# Side-chain changes in a minibinder against a Cystobacterineae transporter

Target sequence, possibly a single domain of the transporter: MRTSLLVLTLFSMPALAASPLTGLLAEYETGPAAIFQNDGRYGPSGTSYSAEDLQQNATLYRTWRAAVEARLGARHGLILLYAPFDVTTRTTLSRDIDFRGTVFPAGTVVDSRYLFDGFRGSYLFRLIDGERFKWDIGASVQIRNALVGWGAVDGSRYSQESDIGVVGALKTRLRYELPSRVWAGLEADALSTFGLVGNTTGGIYDVALTLGVPLNTRGDVNAYARLRLLGGGADVTRRNIYNWGNFGFAVLGVQADLVSLVERGLSTP

Starting minibinder, 75 residues: MEELLDFFFLGADDEKLENDPFGRKRDYITLDELKDGLKKSKKEIKNVKNPKKKLIYLIFYFIFYPIYKVVKAIQ

The predicted pose of the binder on its target:
């Protein structure tokens, strides 16, 4: 069993490295973001609080993402993604909240910062490569840079917690193209660390539905609209840290195949 | 309407918050501010003369209004 798995792994790596570059897809999206859930508890005496305590549930933010996918041969994809999320919300607290040993009394005007930056690398294998339908499966690894900060506007109190972590995920991607060349997509990343990285239990899910249209006849530049649910968090028992978020996004984006565009430019007089 | 588009899609920041402990610009809109922006935009759209601009504003009104309703309902 282990020998057969190792041989399959070693055999697959040379085939990937020999595959020609068949596409280089750049993608950028931006639009409104909402916080549906942002639960936190920080410190041994920390108060359990919610997005409602910070008025985040009554607030809209903005977001952006950028990604590049290298298509290799007929079936392989390598994706790099940068998905920053760094927002600050001002509110007047309705109750006392202990954050990391600092008590913010009811009536305090605070700024709360939530940083969740992510660099994600993904590999996808194209299981189904049909004329109108494609199904990819694979895995992702994400480096998570997180910060939660609280500061009273009057300067009387401040505390922040920051962390860098790694999360693995399984990935799937579906794409369906209508005869009109309008296309629909579904992407999902999900998995938990399962406590295998020290005393940290954490997870992430990133599920998106997409509708896209070509902007040119060849279809190498596309505009799209996307709805996304992004969530997850960590429970770091040793440090008495718990955070769990659930965020919604409604974005517009552009995707361009840079290999196709370069080949067109070389062929044009 | 342009104020909403500038904020959400073009990266425009609001003015700096007074006494900001993180040194950051205001990077959010409250639901009340979105509601008021949608009321202003609805009135503005009625007076837009350029038909392409009017259509674009109508499209974004129909994007932002459901977002407002969904987030309000979850609140």

The site lay mostly on the target's strands. Binder Phe8 and Phe9, in helix 1, covered a patch around target Pro32, Leu60 and Leu252, near the charged Arg62. The following binder loop passed target Thr88, Asp111 and Tyr158, and a short binder strand paired with the backbone of target Leu60. Helix 3 reached target Phe36 and Leu252.

All structures and binding outcomes here were computed, and none was measured. Each variant carried changes to the binder and was compared with the template, the best design up to that point.

## Variant 1: Phe8 to Ile, Leu31 to Val

Predicted binding was greatly reduced. Phe8 had rested against target Pro32, Leu60 and Tyr61, and Leu31, in helix 2, against target Ala58. Smaller, beta-branched residues may have fitted poorly, but the variant could not be placed reliably on the target. The starting design remained the template.

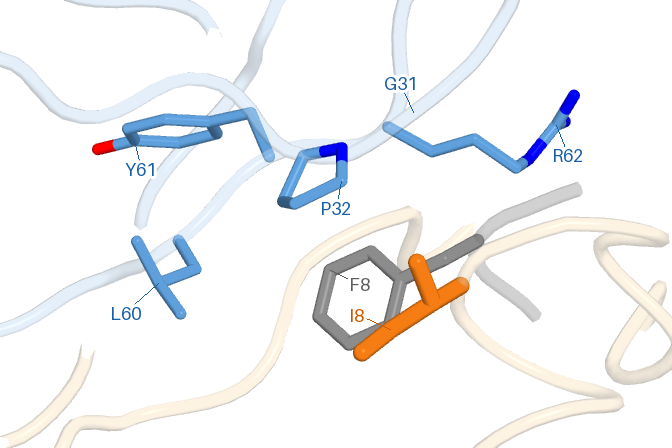
Phe8 to Ile near target Pro32, Leu60 and Tyr61, with the old side chain gray, the new one orange and target residues blue. The close-ups each come from a single predicted structure, whose polar contacts are dashed; the text goes by what most predictions agree on, which may be fewer bonds.

## Variant 2: Ala12 to Glu, Asp27 to His

Predicted binding was essentially unchanged, and neither loop change was kept. Glu12 lost alanine's backbone hydrogen bond to target Arg62, while His27, like the aspartate, only grazed the target. A salt bridge to target Arg62 passed from binder Asp13 to Asp14, suggesting that the loop could compensate.

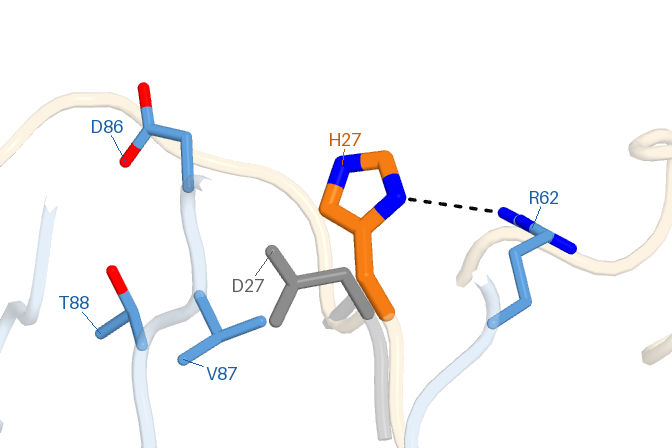
Asp27 to His near target Arg62, Asp86 and Thr88.

## Variant 3: Phe8 to Lys, Ile29 to Gln

A large predicted loss ruled this pair out. No dependable bound arrangement emerged, so the fate of the strand pairing between binder position 29 and target Leu60 was unknown. Lysine's charge plausibly suited the nonpolar patch at target Pro32 poorly.

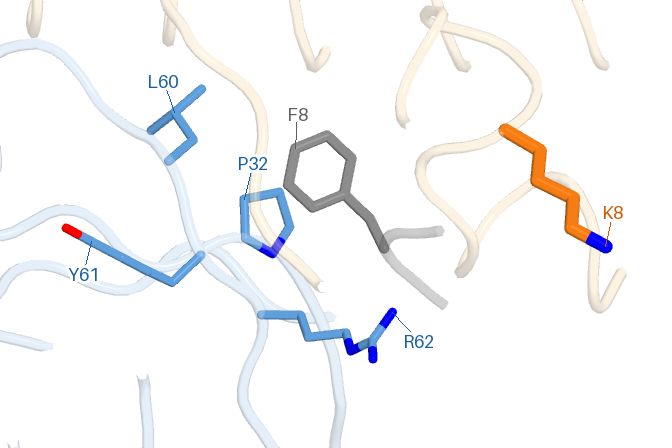
Phe8 to Lys, overlaid on the template's pose, near target Pro32, Leu60 and Tyr61.

## Variant 4: Asp20 to Ser, Arg24 to Ser

Predicted binding improved greatly, and this variant became the template. In the binder loop, Asp20 had held a negative charge near target Asp111, whereas Ser20 hydrogen-bonded to it. Ser24 preserved a hydrogen bond to target Thr88 and also nestled against it. Relief of repulsion and closer packing probably outweighed the bonds that binder Ala12 and Asp13 lost to target Arg62.

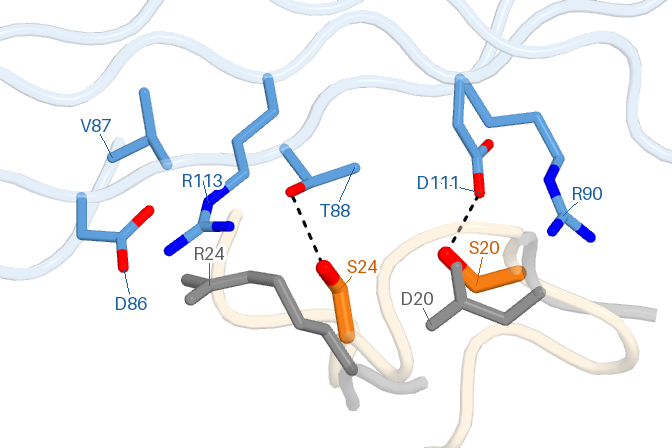
Asp20 to Ser and Arg24 to Ser near target Thr88, Arg90 and Asp111.

## Variant 5: Asp13 to Gly, Pro66 to Ile

The pair gave a predicted gain and was carried forward. Asp13 no longer had a stable partner, while Gly13 bonded through its backbone to target Arg62, perhaps helped by glycine's flexibility. Neither residue at position 66 held a target contact, though removing proline may have steadied helix 3.

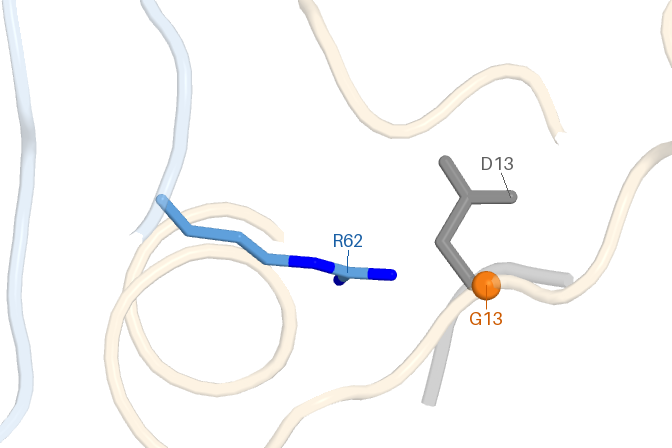
Asp13 to Gly beside target Arg62.

## Variant 6: Lys16 to Pro, Asn47 to Glu

In silico, this variant roughly matched the template, which was retained. Neither loop position 16 nor position 47 in helix 2 engaged the target consistently, before or after. Binder Asp27 lost a salt bridge to target Arg62 at no evident cost.

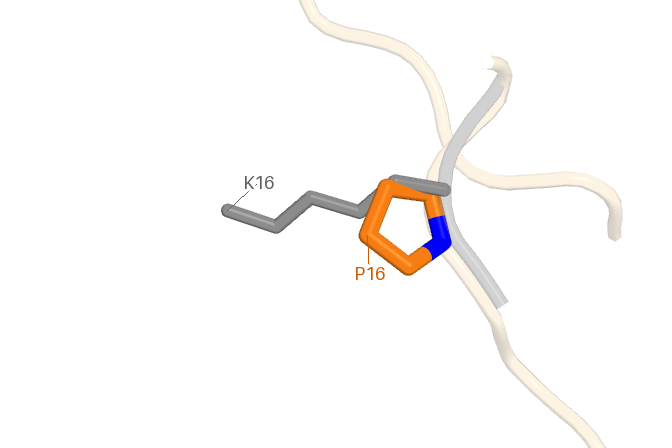
Lys16 to Pro, with no target residue close enough to draw.

## Variant 7: Phe8 to Arg, Tyr28 to Leu

The variant underperformed by a wide margin in silico and was dropped. Arg8 gave up phenylalanine's packing against target Pro32 and Leu60. On the binder strand, Leu28 still met target Thr59 and Tyr61, but lacked tyrosine's reach to Thr88 and Thr89 and its hydrogen bond to the Arg90 backbone. Either missing ring could have mattered.

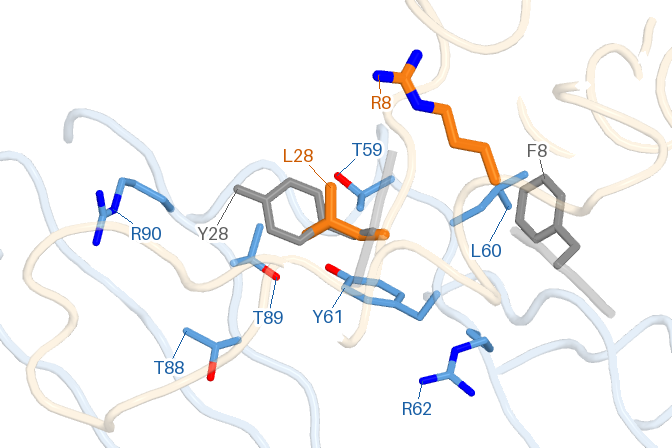
Phe8 to Arg and Tyr28 to Leu near target Thr59, Leu60, Tyr61 and Arg90.

## Variant 8: Phe60 to Ile, Gln75 to His

Predicted binding was reduced, so the template stood. In helix 3, Ile60 failed to reach target Leu252 as phenylalanine had. The terminal His75 hydrogen-bonded to target Asn57 but lost glutamine's contact with Ala58. The new bond apparently did not repay the lost packing.

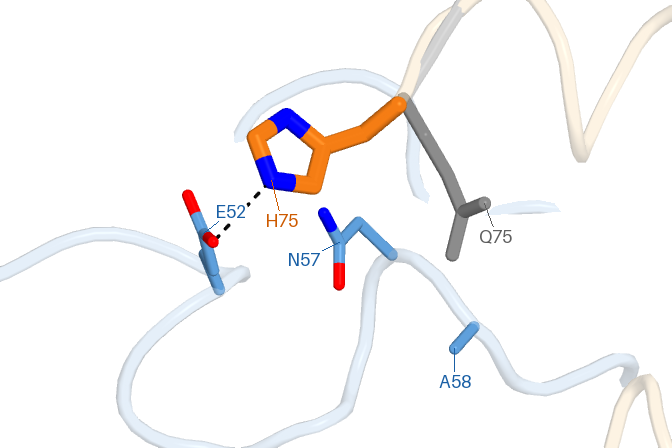
Gln75 to His near target Glu52, Asn57 and Ala58.

## Variant 9: Glu18 to Pro, Ile74 to Leu

These changes left predicted binding about the same and were not adopted. Loop position 18 bonded to target Arg90 through its backbone, which proline could also do. In helix 3, leucine took over isoleucine's hydrophobic contact with target Phe36.

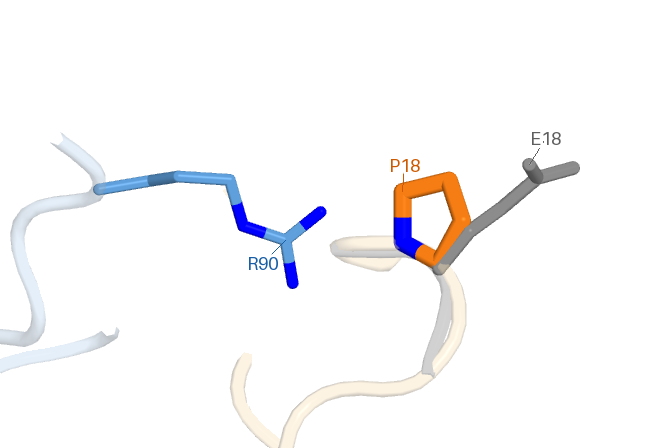
Glu18 to Pro beside target Arg90.

## Variant 10: Phe8 to Trp, Leu10 to Asn

This variant outperformed the template in silico and replaced it. Phe8 had touched target Pro32 and Leu60. Trp8 spread across target Gly31, Pro32, Ala250, Val251 and Leu252 and hydrogen-bonded with Thr30 and Gly31. A broad indole bearing an NH donor seemed well suited to nonpolar surface edged by accessible backbone.

In the loop, Asn10 made a backbone hydrogen bond to target Arg62 where leucine had no lasting contact, and binder Asp6 gained a salt bridge to that arginine. The contributions of the two changes were not separated.

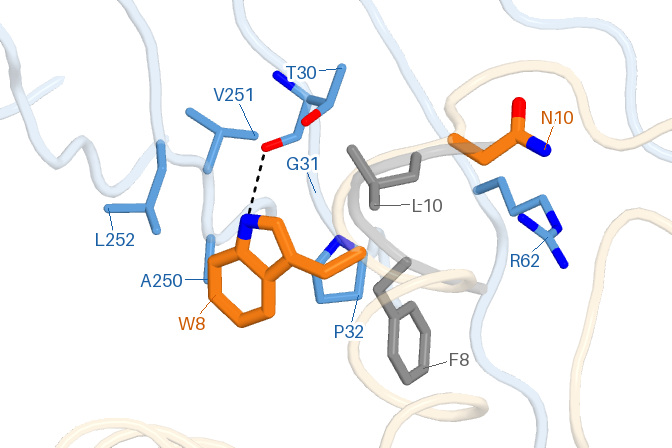
Phe8 to Trp and Leu10 to Asn near target Thr30, Pro32, Arg62 and Leu252.

## Variant 11: Asn10 to Gly, Ser24 to Ala

Predicted binding fell sharply, and both changes were discarded. Gly10 only brushed target Arg62, and binder Asp6 lost its bonds there. Ala24 still lay against target Thr88 but, lacking a hydroxyl, no longer hydrogen-bonded to it. Either polar residue may have helped hold the loop in place.

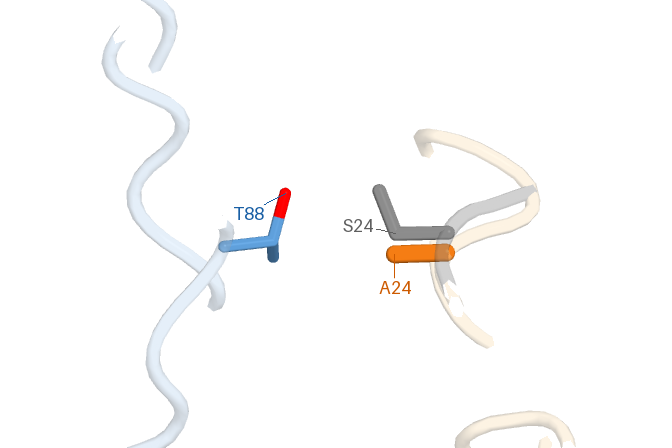
Ser24 to Ala beside target Thr88.

## Variant 12: Phe7 to Trp, Asn10 to Trp

The result was a predicted loss, and the template was kept. In helix 1, Trp7 covered the same target residues as phenylalanine (Pro32, Leu60, Tyr61 and Arg62), adding a backbone hydrogen bond to Arg62. Binder positions 6 and 10 lost their bonds to that arginine, so the added bulk may have disturbed the local fit.

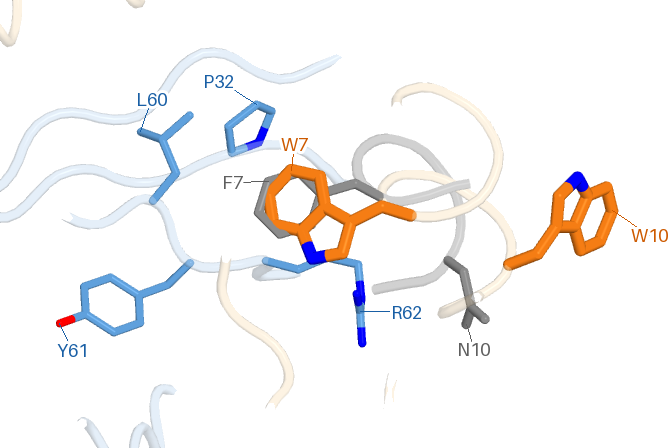
Phe7 to Trp and Asn10 to Trp near target Pro32, Leu60, Tyr61 and Arg62.

## Variant 13: Trp8 to Phe, Ser20 to Asp

Restoring these starting residues greatly reduced predicted binding, and the variant was set aside. Phe8 retreated to target Pro32 and Leu60 without tryptophan's hydrogen bonds. Asp20 traded serine's bond to target Asp111 for like-charge proximity. This supported the earlier readings of both positions without showing which mattered more.

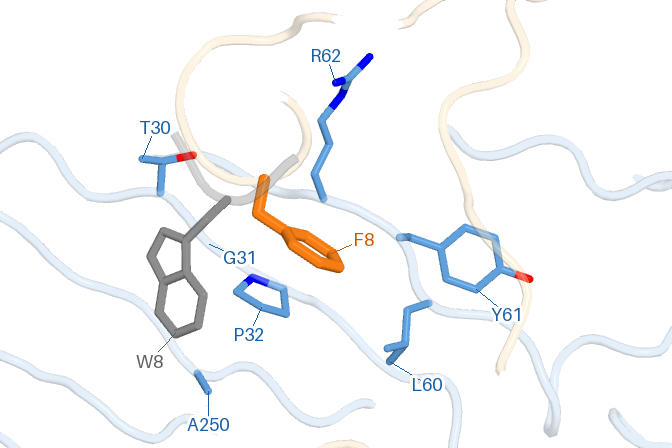
Trp8 to Phe near target Thr30, Gly31, Pro32 and Leu60.

## Variant 14: Asp27 to Glu, Phe60 to Asn

The pair underperformed in silico and went no further. Glu27 kept the loop's backbone pairing with target Arg62 but not aspartate's packing. Polar Asn60 lost the contact with target Leu252, as Ile60 had, again suggesting that phenylalanine's reach was useful.

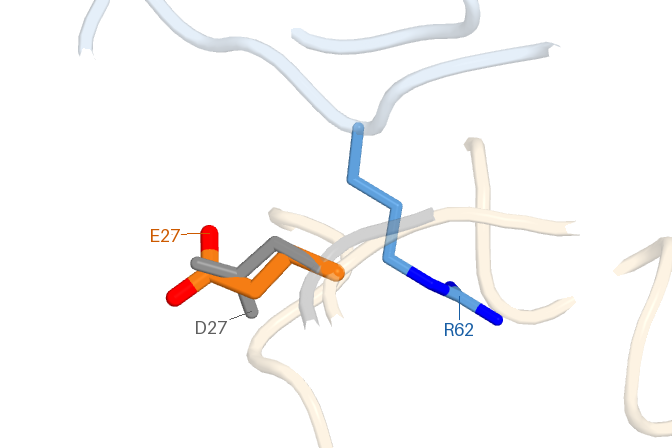
Asp27 to Glu beside target Arg62.

## Variant 15: Leu34 to Arg, Ile74 to Met

A large predicted loss left the template in place. Arg34, in helix 2, met target Leu60 more fully than leucine had, and Met74 kept the contact with target Phe36. These local contacts did not explain the result. A charge beside nonpolar surface may have been costly, as may the bonds lost between binder Asp6 and target Arg62.

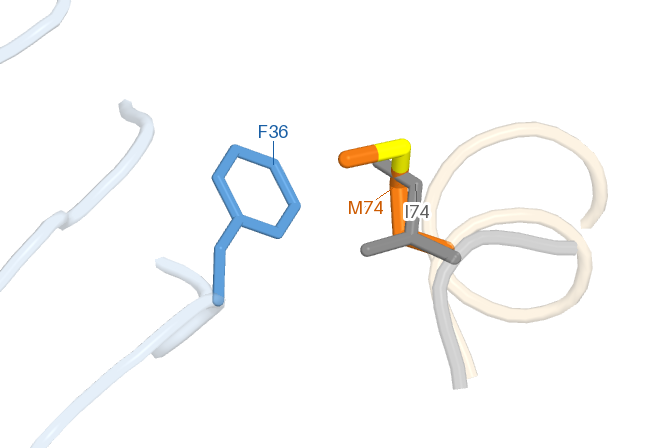
Ile74 to Met beside target Phe36.

## Variant 16: Phe9 to Thr, Ile74 to Val

Predicted binding was much reduced, and neither change was retained. Phe9 had leaned on target Leu252, whereas Thr9 merely skimmed target Arg62. Val74 still reached target Phe36, making the missing ring in helix 1 the likelier, though unproven, cause.

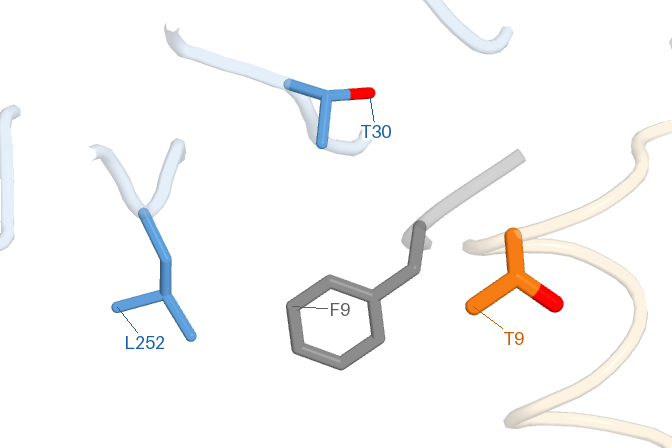
Phe9 to Thr near target Thr30 and Leu252.

## Variant 17: Ser20 to Trp, Pro21 to Arg

In silico, the variant fell far short of the template and was rejected. Trp20 lay across target Thr88, Thr89, Arg90 and Asp111 but lacked serine's hydrogen bond. Arg21 gained a backbone bond to target Asp111 while losing proline's contacts with Gly151 and Tyr158. This stretch of loop appeared to prefer compact residues.

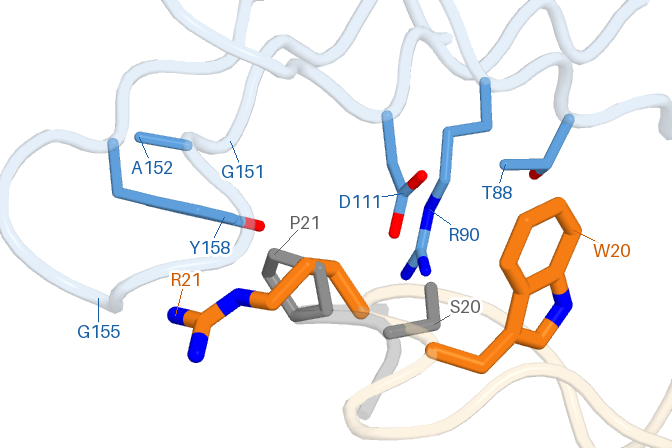
Ser20 to Trp and Pro21 to Arg near target Thr88, Arg90, Asp111 and Tyr158.

## The final design

Variant 10 was the best overall: MEELLDFWFNGAGDEKLENSPFGSKRDYITLDELKDGLKKSKKEIKNVKNPKKKLIYLIFYFIFYIIYKVVKAIQ

It carried Phe8 to Trp, Leu10 to Asn, Asp13 to Gly, Asp20 to Ser, Arg24 to Ser and Pro66 to Ile. Predicted binding was greatly improved over the start, and the interface was modelled with confidence.

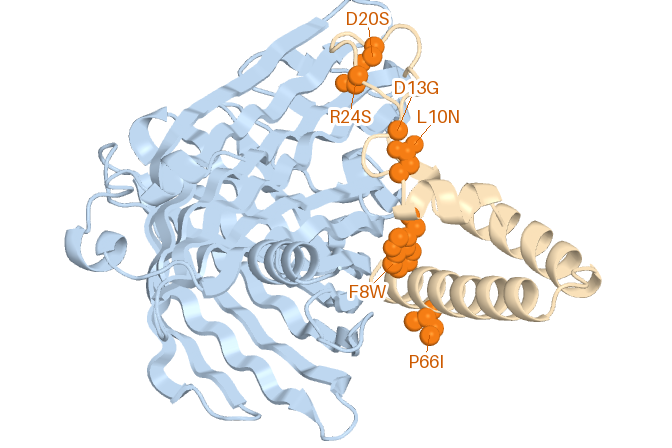
The final complex, with the target pale blue, the binder pale orange and side chains that differ from the start as orange spheres.

## What this target wants from a binder

The predictions favored aromatic cover for the target's nonpolar patch around Pro32 and Leu252, supplied by binder Phe7, Trp8, Phe9 and Phe60. They also favored binder Tyr28 spanning target Tyr61 and Thr88, next to the backbone pairing of binder Ile29 and Leu31 with target Leu60 and Ala58. Isoleucine or leucine at binder position 74 served against target Phe36.

In the binder loop, the favored designs had small hydrogen-bonding residues, Ser20 facing target Asp111 and Ser24 facing target Thr88, with Pro21 and Phe22 against target Tyr158. Target Arg62 was held by binder backbone groups, including that of Asn10, and by a salt bridge from Asp6.

Because changes came in pairs, single-position preferences remained inferences. The predictions argued against charged or smaller residues at binder position 8, removing the rings at 9, 28 or 60, arginine at 34, an acid facing target Asp111, and bulky replacements at 10, 20 or 21.